# Recognizing a charged loop and its neighboring helices on a ChrB domain

A surface that mixes charged and nonpolar groups asks two things of a binder: to replace the water it strips from the charges, and to fit closely against the rest. The site on this target, a ChrB C-terminal domain-containing protein from Actinomycetes, posed both problems. A largely acidic loop lay beside helices bearing tryptophan, proline and leucine among further charges.

Target sequence: MRWATRAGVHIDRAACAWLIRRFLDPDAEFVFVSDAAEVPADSTPFDMRGVELGHHGGDCSFETILRRHELTDPVLWRIAEIVHEADLDDERFDAPEAPGLDVVLRGLSMTGDDEHTLTISGPVFDGLYEFHRRRLLLGREPA

Starting antibody Fv: VH: QVQLQQSRAELARPGASVKMSCKASGYKRKNLIMQWVKQRPGQALEWIGYIQPKKGETKNNQKFKDKATLTADKSSSTAYMQLSSLTSDDSAVYYCARGLMTNSYWGQGTTLTVSS VL: DIVLTQSPAILSVTPGDSVSLSCRASQSIINLLHWYQQRSHESPRLLITYTLLLRSGIPSRFSGNGSGTDFTLNINSVETEDFGMYFCQQIIDEPLTFGGGTKLEIK

Computed backbone of the complex, before any changes:
Amino acid sequence: MRWATRAGVHIDRAACAWLIRRFLDPDAEFVFVSDAAEVPADSTPFDMRGVELGHHGGDCSFETILRRHELTDPVLWRIAEIVHEADLDDERFDAPEAPGLDVVLRGLSMTGDDEHTLTISGPVFDGLYEFHRRRLLLGREPA
Amino acid sequence: QVQLQQSRAELARPGASVKMSCKASGYKRKNLIMQWVKQRPGQALEWIGYIQPKKGETKNNQKFKDKATLTADKSSSTAYMQLSSLTSDDSAVYYCARGLMTNSYWGQGTTLTVSS
Amino acid sequence: DIVLTQSPAILSVTPGDSVSLSCRASQSIINLLHWYQQRSHESPRLLITYTLLLRSGIPSRFSGNGSGTDFTLNINSVETEDFGMYFCQQIIDEPLTFGGGTKLEIK
């Protein structure tokens, strides 16, 4: 399926793209637009103003996607805390990884275009997921 | 050491107001959300609301909209709850809790007794 | 408001027994459910978040399952320190309501 989002990838958008490709649509193709009016008719929009899969009621777009697709993976909900804190900076969650992850992704976006940023951020979120998955299985911090 | 220290027990008359406090220490994030919860003796926990000190934003259970006022002092990492127009139904233990998720810590509780 | 109904209200067991405590929501809360323990004269203690995620320092005999509207807290081989009250809380929509509680007591 084709998915559309705003150009200028940052942490919430990168996390959403990772979530979509890993958990919703393994064949996801991403297109980057300047606003919702430019979304192709065959594309599902996310993380931009005025779309269903965007910011709602204090949630970041990552949280909205988890709610609307009713994803029950507790590791995803842990990652949602991190993405929320990095994107909204409202101190709702205690996520010590958030500032570092945000800086790295902002830096990646300065080294290439949006496709480059998504290509590199995918494995980064895979690693974040695996770390917290092992924390869940072990009941403690992984080594 | 992460701690939430709540103010001491209160005794009040019907119609009065009281203000109780919850001081956080040992946290690197001084402005994290602070929740408040009511528990009458032998009863369930009731969610009152929370305050987000960084933005000063509060969210209240509608049941407590006119009963509880939540405030915070960012410089001292202290949250406050004022209960107004007290009745015997307000007699309870009141807890503060820091955060909403996996790192939530709870204070020891403040007992409020309202009697004429 | 989302109502959480816990059952049974009282559960009497012998140490070593395994038990299941129920929490049912009035509408879907996905997996956005926390479990708390409250021992006599103590403040609540967070055990499990997001139905499944065991908080650091909580013994592995505690586990949770469920989704949607039906949730369970399991205690494998109850120990004497496990007696007390257990509450569920939903965090999907404000107000962030609690269940009525289950008292786990020694038989």

All structures and effects on binding came from a predictive model, and none was measured. Numbering runs sequentially along each chain, without an antibody scheme. Binder residues are marked heavy or light, and unmarked residues belong to the target. Each variant was made from, and compared with, the best design so far, called the template.

## Light Y50N and light E94R

Light Tyr50, in CDR-L2, lay against Pro74 and Trp77 and hydrogen-bonded to Glu81, while light Glu94 only grazed Arg92. In silico, replacing them with asparagine and arginine lowered predicted affinity, and the starting design remained the template. The variant could not be placed reliably. Loss of the aromatic ring was a plausible cause, although the replacements were not separated.

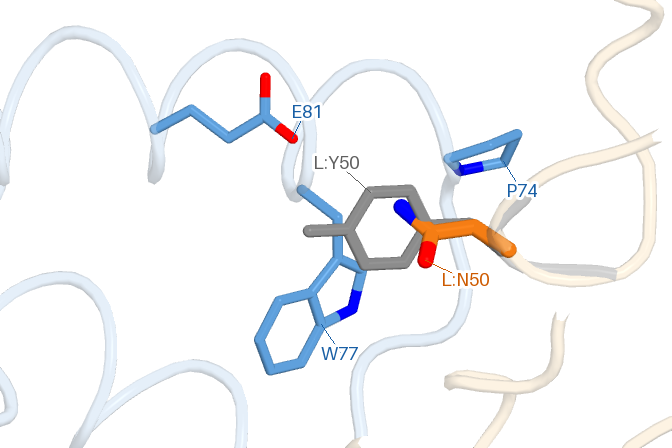
Light Y50N laid onto the template's pose, with the old side chain gray, the new one orange, and target residues Pro74, Trp77 and Glu81 blue. These views use one predicted model apiece and draw its polar contacts as dashes; the discussion ignores those that don't recur across predictions.

## Heavy M101R

Heavy Met101, in CDR-H3, rested on Glu81 and Phe93. With arginine there, the binder was predicted to bind far more avidly, and this variant became the template. Heavy Arg101 kept the Phe93 contact and formed a salt bridge with Glu63, which apparently outweighed the nearby positive charge of Arg67. The light chain also gained contacts, including a salt bridge from light Asp93 to Arg67.

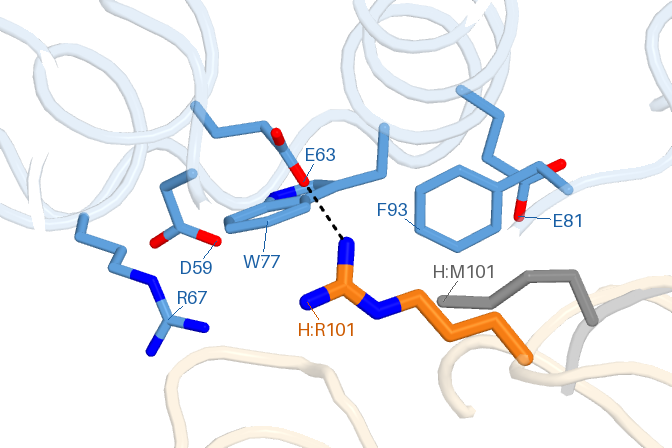
Heavy M101R among Glu63, Arg67, Glu81 and Phe93.

## Light I30T

Light Ile30, in CDR-L1, nestled among Arg67, Glu70, Thr72 and Trp77. Carrying threonine instead, the binder was expected to attach far less firmly, and the replacement was dropped. No dependable pose emerged. Threonine retains isoleucine's branching but is shorter and more polar, which suggested that this patch needed nonpolar bulk.

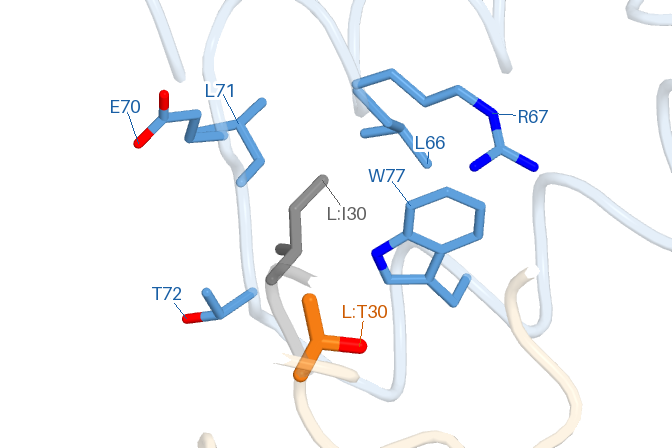
Light I30T beside Arg67, Glu70, Thr72 and Trp77.

## Heavy R101Y and heavy N103A

Tyrosine replaced heavy Arg101, which paired with Glu63 and touched Phe93, and alanine replaced heavy Asn103, which had no consistent target partner. Predicted binding was severely impaired, and the template stood. The modelled arrangement was uncertain. A neutral ring cannot form the salt bridge, though the alanine might also have disturbed CDR-H3.

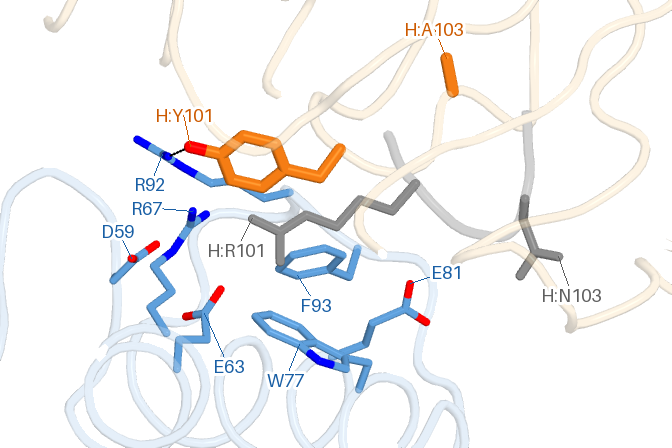
Heavy R101Y and heavy N103A with Glu63, Arg67, Arg92 and Phe93.

## Heavy N31S and light L53I

Heavy Asn31, in CDR-H1, scarcely reached Glu91, and light Leu53, in CDR-L2, covered Pro74 and Leu136. In silico, serine and isoleucine at these positions raised predicted affinity, and both were carried forward. Heavy Ser31 hydrogen-bonded to Glu91, while light Ile53 kept the leucine's partners. The new bond offered the simplest explanation, but a better fit of the isoleucine could not be excluded.

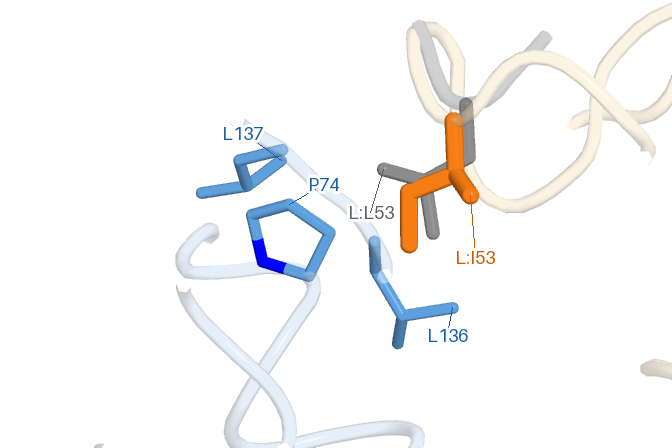
Light L53I near Pro74, Leu136 and Leu137.

## Heavy S31H and light I30M

Histidine replaced heavy Ser31, the partner of Glu91, and methionine replaced light Ile30, which lay on Arg67, Glu70 and Thr72. With this pair, the modelled binder bound much less avidly, and neither was kept. The histidine only brushed Glu91, the methionine lay on Glu70 and Trp77, and neighboring light Asn31 lost its hydrogen bond to Trp77. Poor fit in either loop could have been responsible.

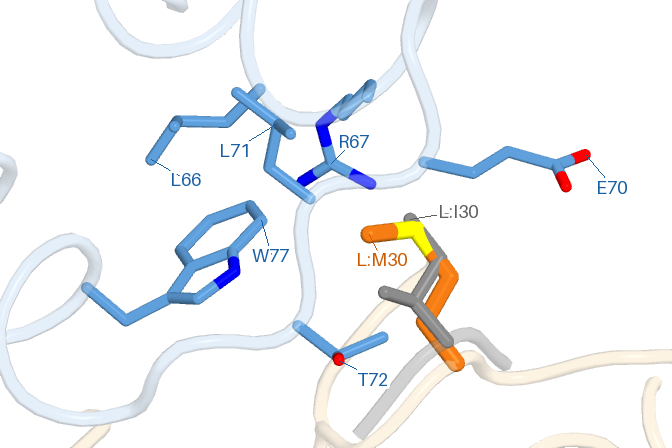
Light I30M with Arg67, Glu70, Thr72 and Trp77.

## Heavy L100Y, light N31P and light L96R

Heavy Leu100, in CDR-H3, leaned on Arg92. Light Asn31 hydrogen-bonded to Trp77 and the Thr72 backbone, and light Leu96 made no lasting target contact. Carrying tyrosine, proline and arginine, respectively, the binder was predicted to attach about as firmly, so the template was retained.

Heavy Tyr100 hydrogen-bonded to Arg92 and extended onto Phe93. Light Pro31 touched Thr72, Pro74 and Trp77 without the former hydrogen bonds, and light Arg96 found no steady partner. Gains and losses may have cancelled.

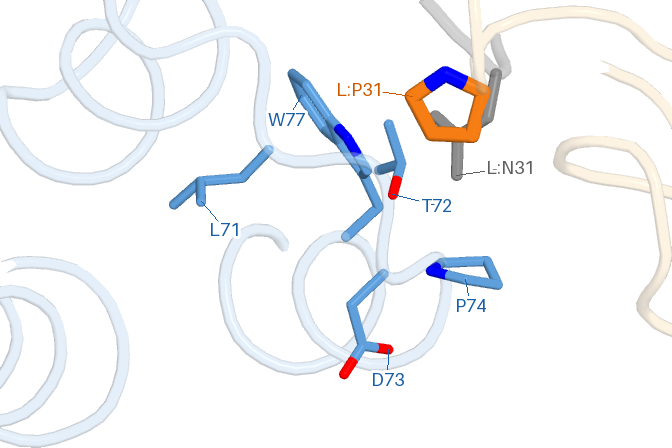
Light N31P beside Thr72, Pro74 and Trp77.

## Light N31P

Light Asn31, bonded to Thr72 and Trp77 from CDR-L1, was next the only residue changed to proline. Computed binding was impaired, and the variant was set aside. Proline still touched both residues but had no hydrogen to donate, the likely source of the penalty. This implied that the other replacements in the preceding variant had compensated.

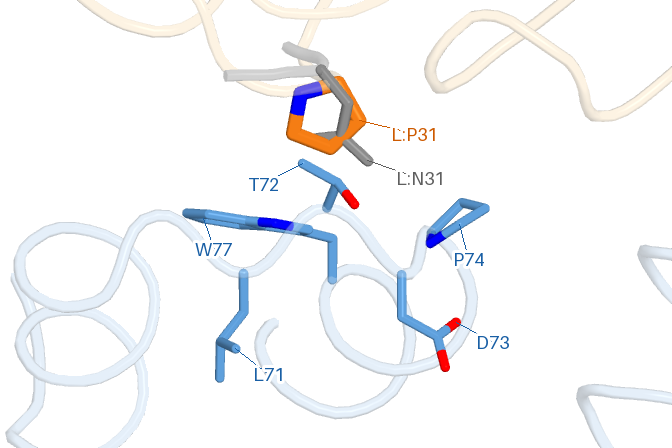
The single replacement light N31P with Thr72 and Trp77.

## Heavy L32R, heavy L100Y and light N31P

Arginine replaced heavy Leu32, which lay on Phe93 and Asp94 from CDR-H1. It was joined by tyrosine for heavy Leu100, beside Arg92, and proline for light Asn31, beside Thr72 and Trp77. In silico, the combination lowered expected affinity and was not adopted.

The arginine made only glancing contact with Glu91, the tyrosine covered Arg92 and Phe93 without a hydrogen bond, and the proline again lacked the asparagine's bonds. Proline was a likely liability, but polar contacts changed elsewhere too.

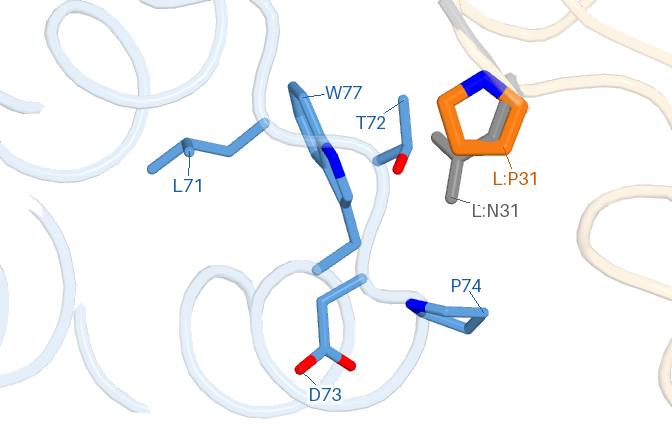
Light N31P in the triple variant, near Thr72, Pro74 and Trp77.

## Light I92Y

Light Ile92, in CDR-L3, hydrogen-bonded to Arg67 through its own backbone. With tyrosine there, the binder was predicted to bind much as before, and the template was unchanged. The bond persisted, as suits a main-chain interaction, while the salt bridge from light Asp93 to Arg67 disappeared at no evident net cost.

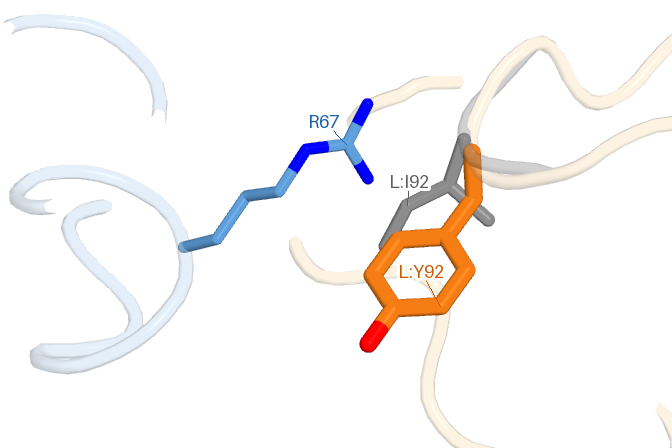
Light I92Y next to Arg67.

## Heavy I33W

Heavy Ile33, in CDR-H1, pressed against Arg92 and shared a main-chain hydrogen bond with Glu91. Carrying tryptophan there, the binder was expected to attach much less firmly, and isoleucine stayed. The model settled on no trustworthy orientation, perhaps because the indole was too large for the space beside the target loop.

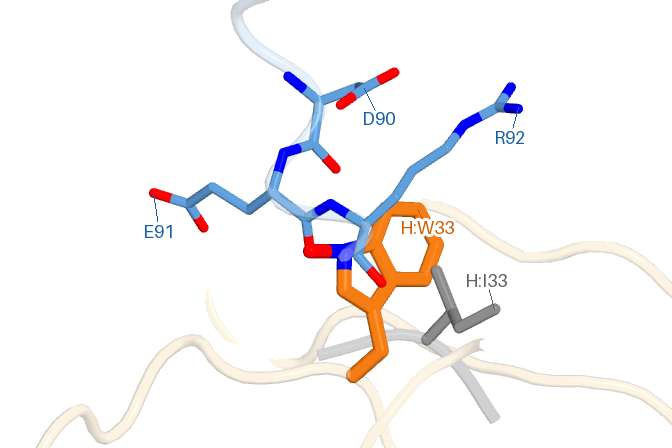
Heavy I33W with Asp90, Glu91 and Arg92.

## Heavy L32R, heavy L100Y and light I92Y

Arginine replaced heavy Leu32, on Phe93 and Asp94, while tyrosines replaced heavy Leu100, on Arg92, and light Ile92, backbone-bonded to Arg67. Predicted binding was improved, and all three entered the template.

The binder shifted on the target. Heavy Tyr100 hydrogen-bonded to Arg92 and covered Phe93, light Tyr92 kept its backbone bond, and heavy Arg32 merely skimmed Glu91. Heavy Ser31 gained hydrogen bonds to Asp94 and the Arg92 backbone, and heavy Lys54 paired with Glu91, although bonds from heavy Ile33 to Glu91 and heavy Lys54 to the Asp89 backbone were lost. Each replacement had appeared before in a variant that brought no gain, so the benefit probably depended on the combination and its reseating of the loop.

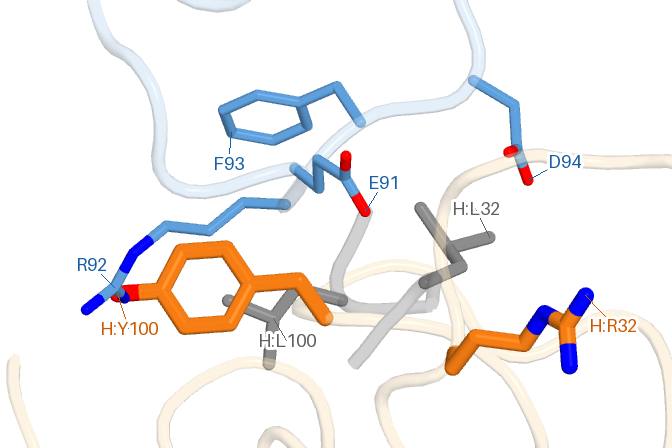
Heavy L100Y and heavy L32R around Glu91, Arg92, Phe93 and Asp94.

## Heavy S31N, heavy R101Y and light I53L

Heavy Ser31, engaging Glu91 through Asp94, and light Ile53, covering Pro74, Leu136 and Leu137, reverted to their starting residues. Tyrosine replaced heavy Arg101, which now lay near Arg67 without its Glu63 bridge. In silico, predicted affinity fell sharply, and the template stood.

The asparagine hardly met Glu91, the leucine retained only Leu136, and heavy Tyr100 lost its bond to Arg92. Yet heavy Tyr101 hydrogen-bonded to Glu63 and Arg67 and touched Trp77, Glu81 and Phe93. Those contacts apparently could not offset the losses, and the tyrosine's own effect remained unresolved.

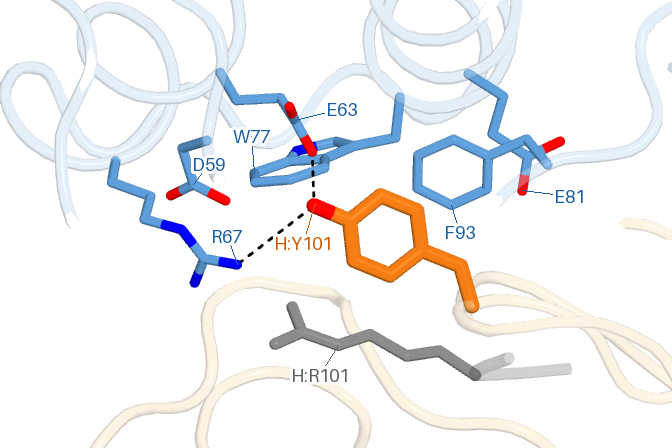
Heavy R101Y among Glu63, Arg67, Trp77, Glu81 and Phe93.

## Heavy Y50Q and heavy Y100R

Glutamine replaced heavy Tyr50, which grazed Arg92 from CDR-H2, and arginine replaced heavy Tyr100, which held Arg92 and Phe93. With both, the binder was computed to bind far less avidly, and they were discarded. Its placement was too uncertain to assign contacts. Repulsion between the new arginine and Arg92 was plausible, as was a cost from losing either ring.

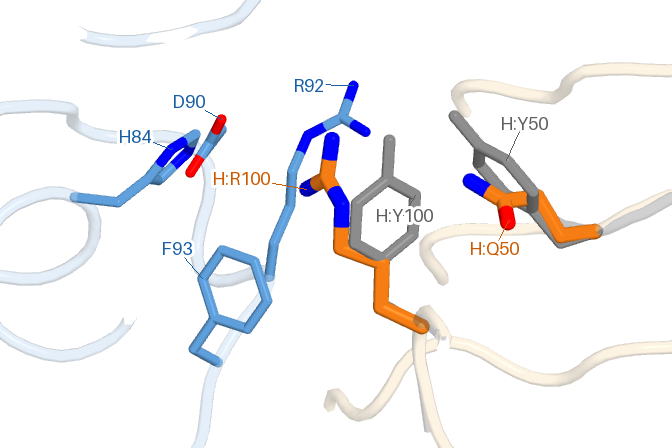
Heavy Y100R and heavy Y50Q laid onto the template's pose, with His84, Asp90, Arg92 and Phe93.

## Heavy I33P

Heavy Ile33 still rested on Arg92. Carrying proline instead, the binder was predicted to attach less firmly, and the replacement was rejected. The pose moved, bringing the proline onto Asp94, and heavy Arg32 gained a salt bridge to that residue. Heavy Ser31 and heavy Gln52, however, lost hydrogen bonds to the loop. Isoleucine seemed to keep these partners aligned.

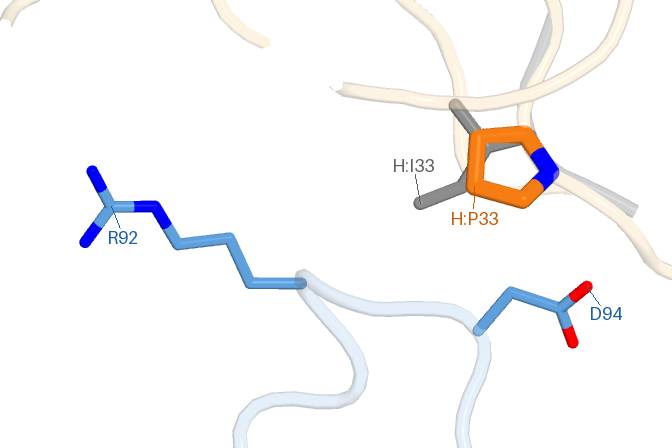
Heavy I33P near Arg92 and Asp94, with the template laid onto the variant's pose.

## Light L32F and light Y92G

Phenylalanine replaced light Leu32, which met Trp77 from CDR-L1, and glycine replaced light Tyr92, whose backbone bonded to Arg67. Modelled binding was greatly impaired, and neither was retained. No reliable complex was obtained. Crowding at Trp77 or a more flexible CDR-L3 could each have contributed.

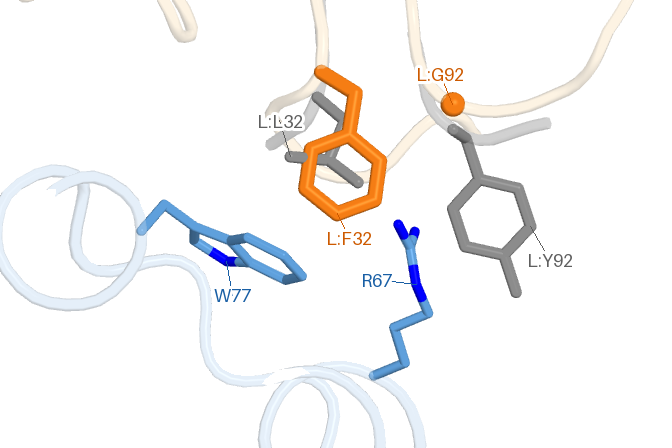
Light L32F and light Y92G with Arg67 and Trp77.

## Heavy Q52N and heavy S104D

Heavy Gln52, in CDR-H2, hydrogen-bonded to the Asp90 backbone, while heavy Ser104, in CDR-H3, had no stable target contact. In silico, asparagine and aspartate at these positions raised predicted affinity, and both were kept. The shorter amide preserved the bond, heavy Lys54 came to rest on Asp90, and heavy Glu57 formed a salt bridge with Arg92. Shortening may have drawn CDR-H2 closer, although heavy Asp104, itself without a steady target partner, could have acted indirectly.

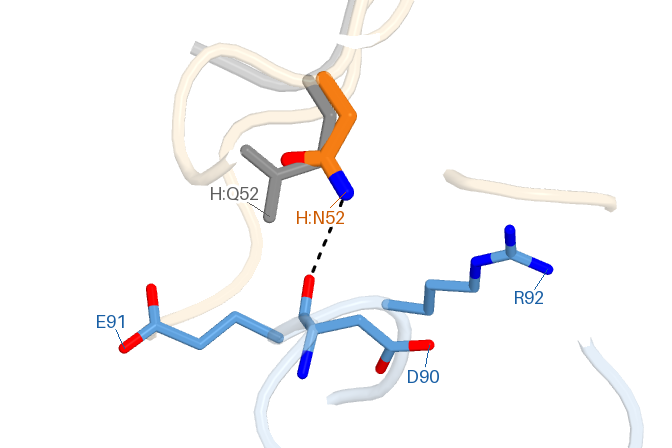
Heavy Q52N beside Asp90, Glu91 and Arg92.

## The resulting design and the site's preferences

This last variant was the best overall, with a confidently modelled interface and predicted binding far better than at the start. It carried heavy N31S, L32R, Q52N, L100Y, M101R and S104D, together with light L53I and I92Y.

Final sequence: VH: QVQLQQSRAELARPGASVKMSCKASGYKRKSRIMQWVKQRPGQALEWIGYINPKKGETKNNQKFKDKATLTADKSSSTAYMQLSSLTSDDSAVYYCARGYRTNDYWGQGTTLTVSS VL: DIVLTQSPAILSVTPGDSVSLSCRASQSIINLLHWYQQRSHESPRLLITYTLILRSGIPSRFSGNGSGTDFTLNINSVETEDFGMYFCQQIYDEPLTFGGGTKLEIK

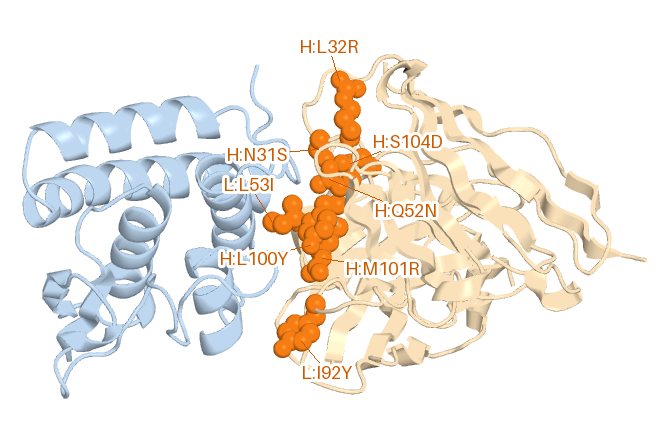
The whole final complex, with the target pale blue, the binder pale orange, and side chains that differ from the start as orange spheres.

Along the loop from Asp89 to Asp94, the predictions favored compact hydrogen-bonding residues at heavy 31 and 52, isoleucine at heavy 33, and tyrosine at heavy 100 against Arg92 and Phe93. Heavy Lys54 and heavy Glu57 supplied complementary charges. Arginine at heavy 101 gave the clearest single gain, although its Glu63 bridge was absent from the final model.

On the helical side, they favored aliphatic residues at light 30, 32 and 53, asparagine at light 31 to bond with Thr72 and Trp77, and tyrosine at light 50 to span Trp77 and Glu81. Light 92 worked through its backbone and accepted isoleucine or tyrosine. Several of these preferences rested on combined replacements.

The predictions argued most directly against tryptophan or proline at heavy 33, threonine at light 30 and proline at light 31. With less certainty, they discouraged a positive charge at heavy 100, loss of the ring at light 50, and phenylalanine at light 32 combined with glycine at light 92.